Substitutions in a nanobody against the bacterial UPF0102 protein DIC20_01105

The target is DIC20_01105: MPELSNRLDIGKKGEELVVQWLKKNGYKIVAQNYRSCRGEIDIIAQKNEICTFIEVKRRKSSYFALSEVITKSKQQKITFTAQKFMSERPIHSYAYRFDVALVEGLEGSETITYIEQAFRDERFSY

The starting binder is a nanobody of 118 residues: QVQLVESGGGLVQAGGSLRLSCVVSGSTFSKSPLGWYRQAPGKQRELVAAITTRGGTVYVDSVKGRFTISKDNAKKTVYLQMNSLKPEDTADYFCNLLTYPVSEPPVWGQGTQVTVSS

In silico complex, binder last:
């Protein structure tokens, strides 16, 4: 159980770091850990009337390639869950966006790499 | 702390080209992906191109094939070559690191204005 508990603690801690970072960047947090039968969205936030669905990942390096950041399978789960969110919670937004936040580094010296529009879905105009 | 100085903007006719430069001071240039953003009047700032620490590049669809991001690690400078410019490319252009410490919001430079006339 220590290894699983460590994974859950790391993920939860990474998510909370991103939440605080988003608030400092003028985002309003709308929901966290929003679930559907097919998946989960880590953070839903809004800024400048754009509703943003954010996947948080814990990484060991600042290296990225967009195709390696989030799989097609994960993208489909996120977009399905976003559709559920929109059907249940009409909010005042003129656009929707799917972002990724990569959290790296040791406790107390973490960094965030924030990738706007990490993927697109035709059902969500941007 | 990070400082960003954009330059190279100006007035250009549609179909023309401009090369933007951004000098990044601070100690983290080579350790972060870098991006170019733009902000048209009354609109949200948007990422238009990014370059990874290993040199991979990403572009939004509206600029693919026309814009090229590049960098020079020795000069701590990121570039945006903009070709086949269109009036809808008119905006203030900003560069930035994509990676910042959790405790600090991103800092932004003054930007450089690009105006594309018909």
């Amino acid at each position: 159980m220590p290894e699983l508990s460590n994974r859950l603690d790391i993920g939860k801690k990474g998510e909370e770091l991103v939440v605080q970072w988003l608030k400092k960047n003028g985002y309003k947090i709308v929901a966290q850990n929003y679930r559907s039968c097919r998946g989960e969205i880590d953070i839903i936030a809004q800024k400048n009337e754009i509703c943003t669905f954010i996947e948080v990942k814990r990484r060991k390096s600042s290296y990225f390639a967009l195709s390696e950041v989030i799989t097609k399978s994960k993208q489909q789960k996120i977009t399905f869950t976003a559709q559920k969110f929109m059907s249940e919670r009409p909010i005042h937004s003129y656009a929707y966006r799917f972002d990724v936040a990569l959290v790296e580094g040791l406790e107390g010296s973490e960094t965030i790499t924030y990738i706007e529009q990490a993927f697109r879905d035709e059902r969500f105009s941007y | 702390q990070v400082q960003l100085v954009e330059s190279g903007g100006g007035l250009v006719q549609a179909g023309g080209s401009l090369r933007l430069s951004c000098v990044v001071s601070g100690s983290t240039f080579s350790k972060s992906p870098l991006g170019w953003y733009r902000q048209a009047p009354g609109k949200q700032r948007e990422l238009v191109a990014a370059i990874t620490t290993r040199g991979g590049t990403v572009y939004v669809d509206s600029v693919k094939g026309r814009f090229t991001i590049s960098k020079d690690n020795a000069k701590k400078t990121v570039y945006l070559q903009m070709n086949s410019l269109k009036p809808e490319d008119t905006a203030d252009y900003f560069c930035n690191l994509l990676t910042y410490p959790v405790s600090e919001p991103p800092v932004w430079g003054q930007g450089t204005q690009v105006t594309v006339s018909s």

Residues are numbered sequentially along each chain, not by an antibody scheme. All structures and outcomes here are computed predictions, unverified by experiment.

The site centres on a target strand running from T111 to I115. The binder's CDR3 lies along it, with L98, Y100 and V102 pairing backbone to backbone with target Y114, I112 and E110. CDR1 and CDR2 meet the target loop around Y63, F64 and L66. From the framework, Q44 rests against target N48 and I50, the L47 backbone hydrogen-bonds to target E116, and D61 forms a salt bridge with target R120. Each trial is compared with the parent sequence, the best design up to that point.

Trial 1 puts L98->I/S103->T on the binder, and predicted affinity falls far below that of the parent sequence. Originally L98 pairs with target Y114 and the S103 backbone bonds to target K24; the variant cannot be placed reliably. Both new side chains branch at the beta carbon, which could disturb the shape of CDR3, but their effects cannot be separated.

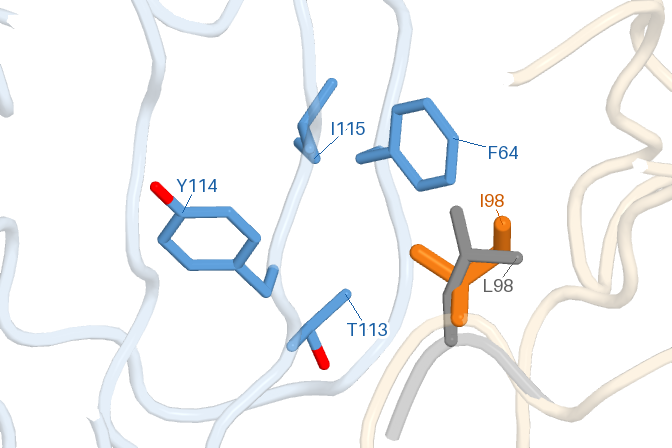
L98->I laid onto the earlier pose, with the old side chain gray, the new one orange, and target F64, T113, Y114 and I115 blue. The close-ups each come from a single predicted structure, whose polar contacts are dashed; the text follows the consensus of the predictions, so the two can differ.

In trial 2, P33->V/L98->V is predicted to leave a much poorer binder. In the parent sequence, P33 of CDR1 lies against target F64 and T113, close to where binder L98 joins the strand. No convincing complex emerges with the valines. Losing proline's rigidity or shortening the leucine could each be responsible.

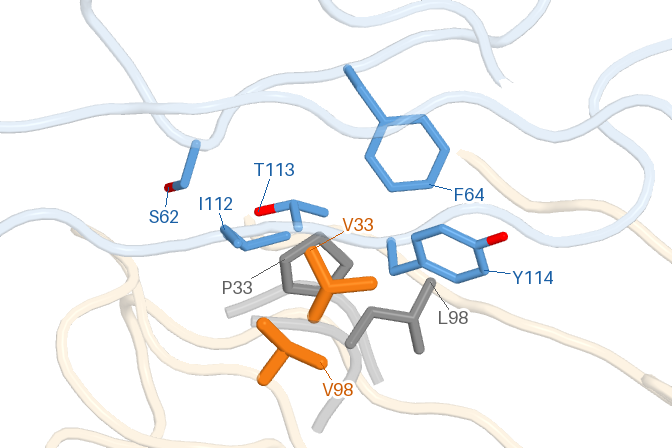
P33->V/L98->V laid onto the earlier pose, near target F64, T113 and Y114.

Trial 3, Y100->R, probably makes little difference to binding. The modelled pose changes, however: where the tyrosine pairs its backbone with target I112, the arginine only grazes target W21 and N25. The tie therefore does not show that arginine can do tyrosine's job, and the substitution is not kept.

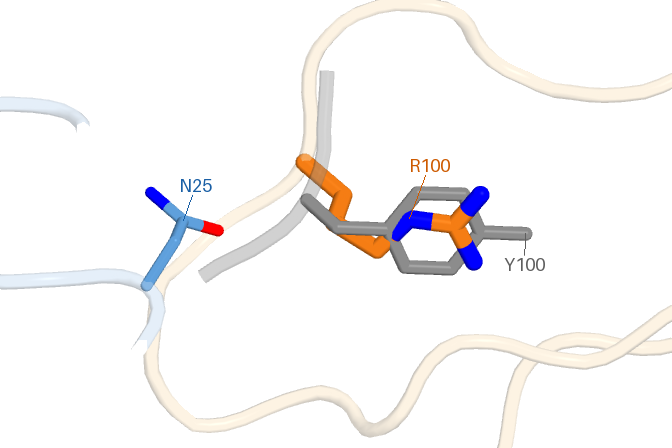
Y100->R near target N25, with the old binder laid onto the new pose.

Under T99->Y, in trial 4, predicted binding is severely impaired. The threonine sits against target T111 and hydrogen-bonds to target T113, whereas the variant has no dependable pose. A large aromatic ring probably cannot fit where the two chains run so close together.

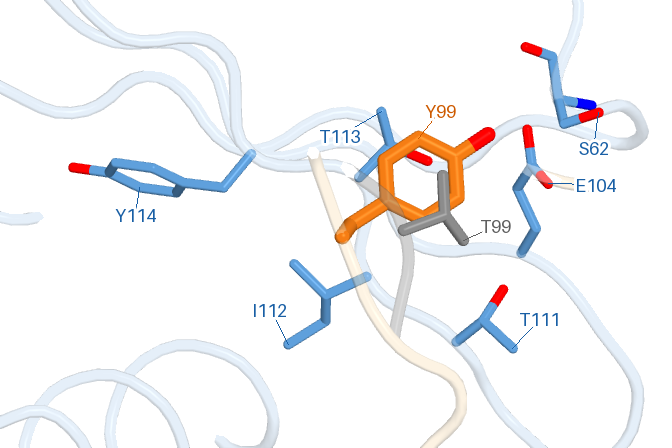
T99->Y laid onto the earlier pose, beside target T111, I112, T113 and Y114.

Trial 5 makes L98->Y, which sharply lowers the computed affinity. The leucine's backbone bonds to target Y114, and with tyrosine the binder's position becomes uncertain. Tyrosine has the same backbone groups, so I infer that side-chain shape matters here, consistent with the earlier pairs that replace L98. The starting design remains the parent sequence.

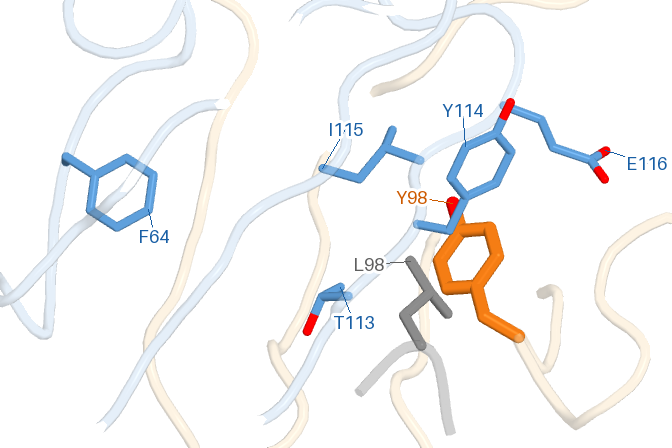
L98->Y with target F64 and T113 through E116.

With T52->I installed in trial 6, the nanobody is expected to be a superior binder. This CDR2 residue moves its contact from target F64 to target I115, and a larger nonpolar side chain plausibly suits that hydrophobic patch. The gain comes even though binder V58 loses its packing against target L66 and binder S103 its bond to target K24. I52 is carried forward.

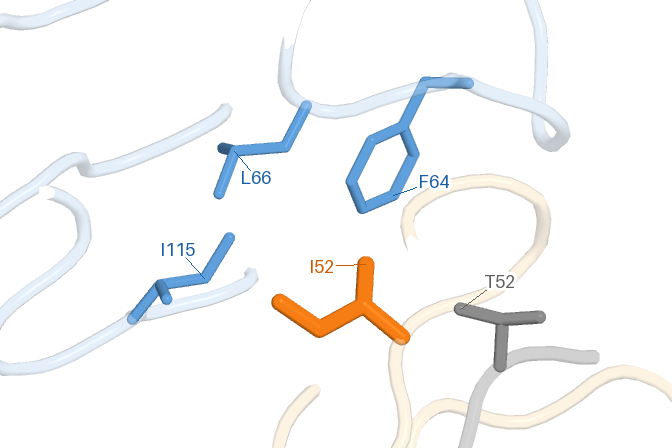
T52->I among target F64, L66 and I115.

Trial 7 puts T99->G on the binder, and modelled affinity drops steeply relative to the new parent sequence. T99 now rests on both target T111 and T113, still hydrogen-bonding to the latter. Glycine has no side chain to do either and may also loosen the backbone; no reliable complex is found.

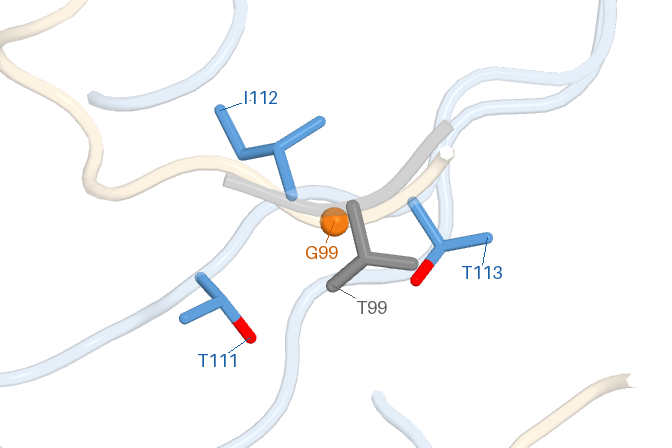
T99->G opposite target T111, I112 and T113.

In trial 8, T53->I is predicted to give a far weaker binder. This CDR2 threonine only brushes the target loop from S62 to A65, yet the isoleucine variant has no well-defined pose. Such light contacts do not explain so large a loss, though the extra bulk may crowd the loop.

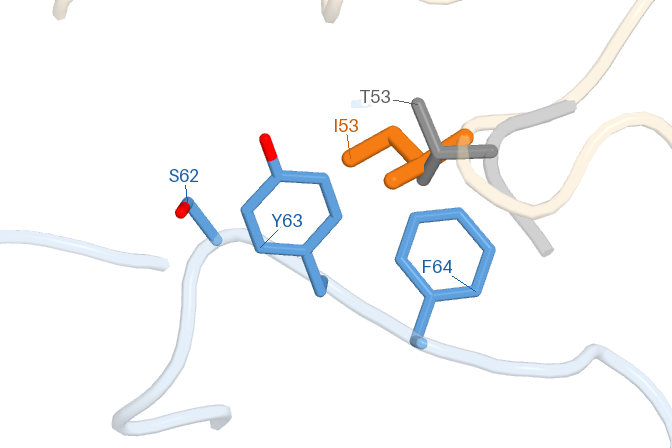
T53->I laid onto the earlier pose, beside target S62, Y63 and F64.

Trial 9, I52->K/Y100->F, probably impairs binding. K52 leaves target I115 to lie against target F64 and bond to its backbone, while F100 keeps the pairing with target I112 and adds contact with target W21. The pose shifts: binder Q44 reaches target Y96 and R97, and binder L98 meets target F64, but binder R54 and T99 lose their packing on target Y63 and T113. The new contacts apparently do not repay the rearrangement. Neither substitution can be blamed alone, and neither is kept.

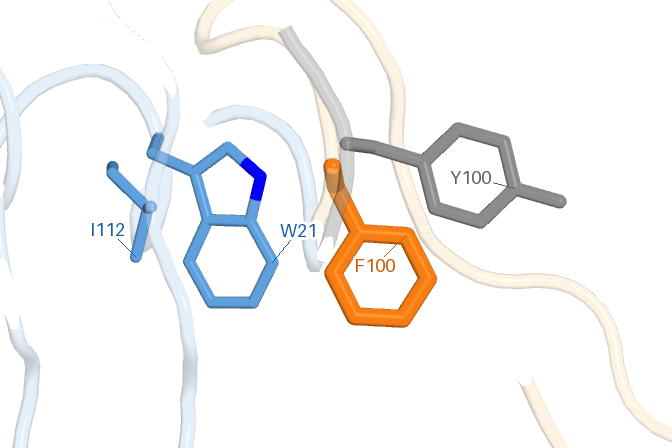
Y100->F with target W21 and I112.

Binding under T99->A, in trial 10, is predicted to be greatly weakened. Alanine lacks the hydroxyl and methyl groups that threonine presents to target T111 and T113, and the variant cannot be positioned with any certainty. Since alanine is less flexible than glycine, backbone looseness alone is unlikely to explain the sensitivity here.

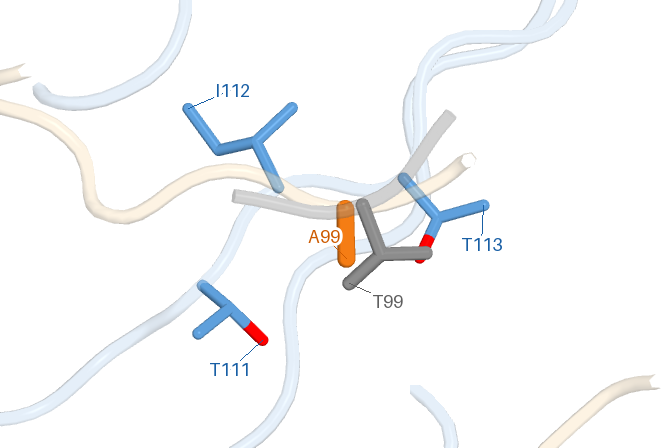
T99->A opposite target T111, I112 and T113.

Trial 11 makes Y100->R again, now alongside I52, and it lowers predicted affinity drastically. The parent sequence pairs Y100 with target I112, and this time arginine yields no credible arrangement. Perhaps the alternative pose of trial 3 is unavailable with I52; a substitution tolerated in one background need not be tolerated in another.

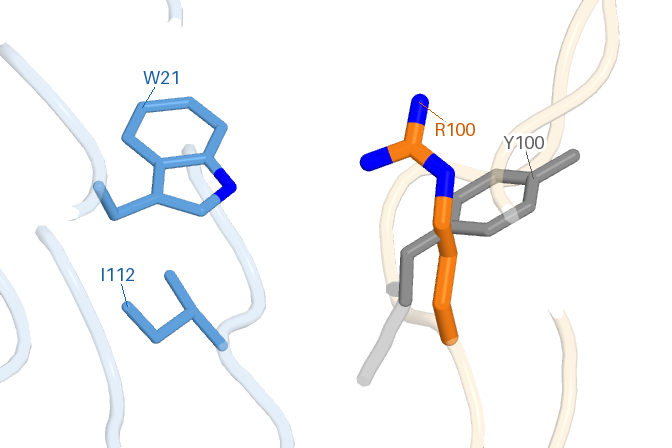
Y100->R laid onto the earlier pose, near target W21 and I112.

With V58->I installed in trial 12, the nanobody is expected to bind better. In the parent sequence this CDR2 valine only skims target L66, I115, E116 and Q117. Isoleucine, one carbon longer, settles against target L66, and the gain likely comes from recovering the hydrophobic contact lost in trial 6. I58 joins I52 in the parent sequence.

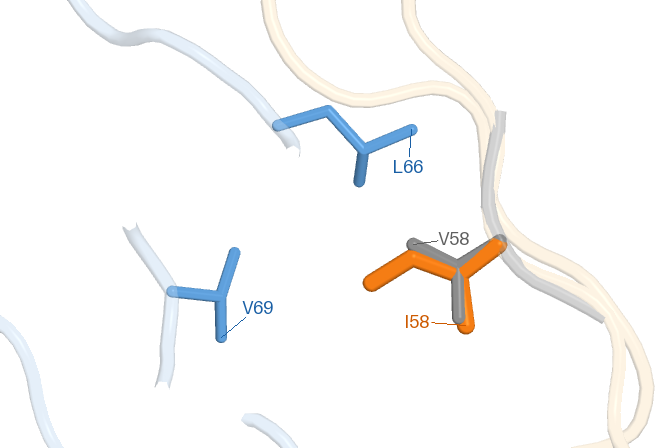
V58->I near target L66 and V69, with the old binder laid onto the new pose.

Trial 13 puts G56->Y on the binder, and computed affinity decreases. The CDR2 glycine has no persistent contact, while the tyrosine reaches target L66, so contacts alone do not account for the loss. Glycine may permit a turn geometry that tyrosine strains, and it is retained.

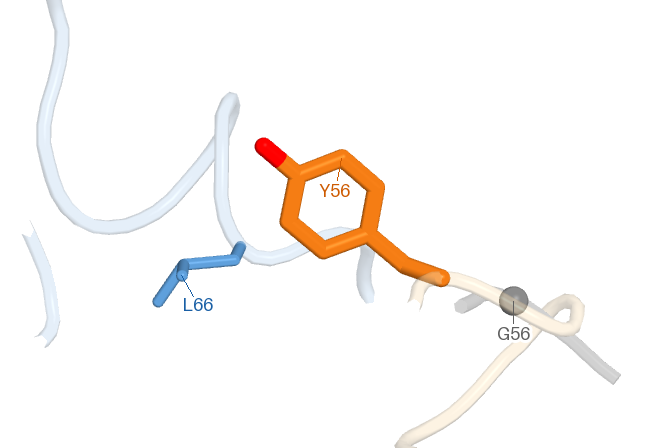
G56->Y beside target L66.

In trial 14, I52->D is predicted to make a better binder than the parent sequence. The isoleucine, which by now lies against target F64, gives way to an aspartate that touches target L66 and hydrogen-bonds to its backbone. Binder I58 also gains contact with target S67. A short carboxylate is well suited to accepting a bond from a backbone NH, and that may hold this loop better than nonpolar packing does. D52 is carried forward.

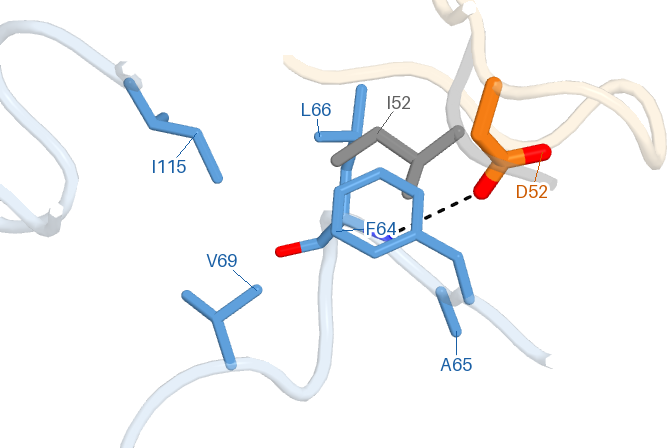
I52->D among target F64, A65, L66, V69 and I115.

Trial 15, E104->F, probably makes no appreciable difference to binding. Neither the glutamate nor the phenylalanine at this CDR3 position keeps a contact with the target, which may be why so large a chemical change matters so little. The parent sequence stays as it is.

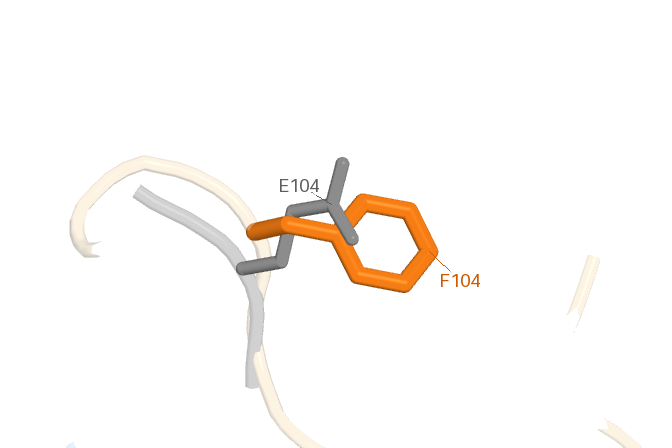
E104->F on the binder, with no target residue close enough to be drawn.

Under E104->F/P106->M, in trial 16, predicted binding is improved. Binder P106 scarcely reaches target N25, whereas M106 bonds to it through the backbone and lies against target W21. Binder residue 104, previously unengaged, now makes a backbone hydrogen bond to target W21, and binder P105 meets target K24. Replacing proline frees the backbone, and methionine suits an aromatic face, so this end of CDR3 can plausibly settle onto the helix. Comparison with trial 15 points to P106->M as the deciding change, though it may need F104. Both are kept.

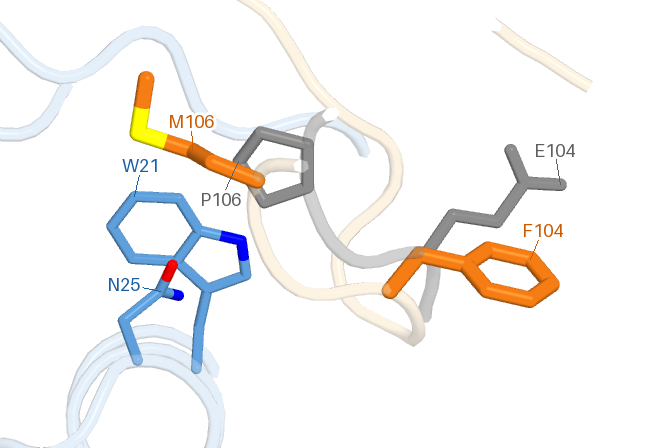
E104->F/P106->M with target W21 and N25.

Trial 17 makes Y100->G, which greatly lowers the modelled affinity. Y100 pairs with target I112, and the glycine variant finds no trustworthy pose. Glycine could form the same backbone bond, but it favors strands poorly, so the side chain may help keep CDR3 in register. Y100 stays.

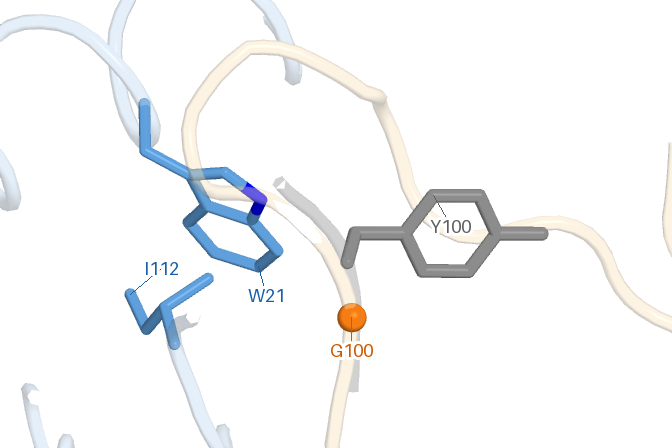
Y100->G with target W21 and I112.

The best design overall is that of trial 16, which carries T52->D/V58->I/E104->F/P106->M. It is predicted to bind far better than the start, with a confidently modelled interface.

Its sequence is: QVQLVESGGGLVQAGGSLRLSCVVSGSTFSKSPLGWYRQAPGKQRELVAAIDTRGGTIYVDSVKGRFTISKDNAKKTVYLQMNSLKPEDTADYFCNLLTYPVSFPMVWGQGTQVTVSS

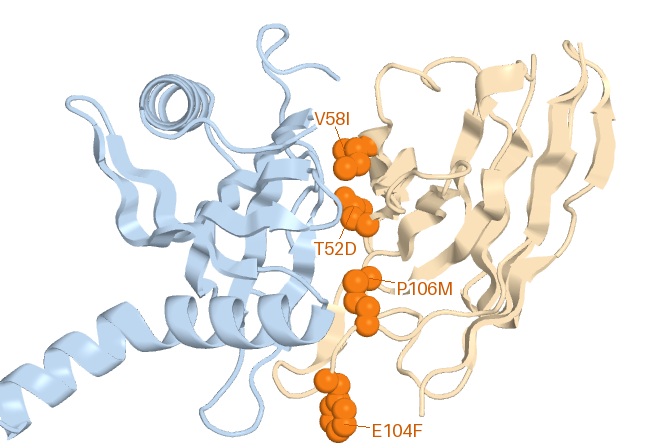
The whole final complex, with the target pale blue, the binder pale orange, and side chains that differ from the start as orange spheres.

The predictions favor a binder whose CDR3 pairs with the target from E110 to Y114. That means leucine at binder position 98, a small hydroxyl-bearing threonine at 99, tyrosine at 100, and valine at 102, which also touches target L17. Binder P33, R54, Q44, L47 and D61 supply the surrounding contacts, though none is tested on its own.

The predicted gains lie on either side of that strand. Near target L66, the favored binder residues are a short hydrogen-bond acceptor, aspartate, at 52 and a nonpolar isoleucine at 58. Against the target helix bearing W21, K24 and N25, they are a flexible, hydrophobic methionine at 106 together with phenylalanine at 104. The predictions argue against enlarging or trimming binder T99, putting tyrosine at 98, putting glycine or arginine at 100, and adding bulk at T53 or G56, even where that bulk makes a new contact.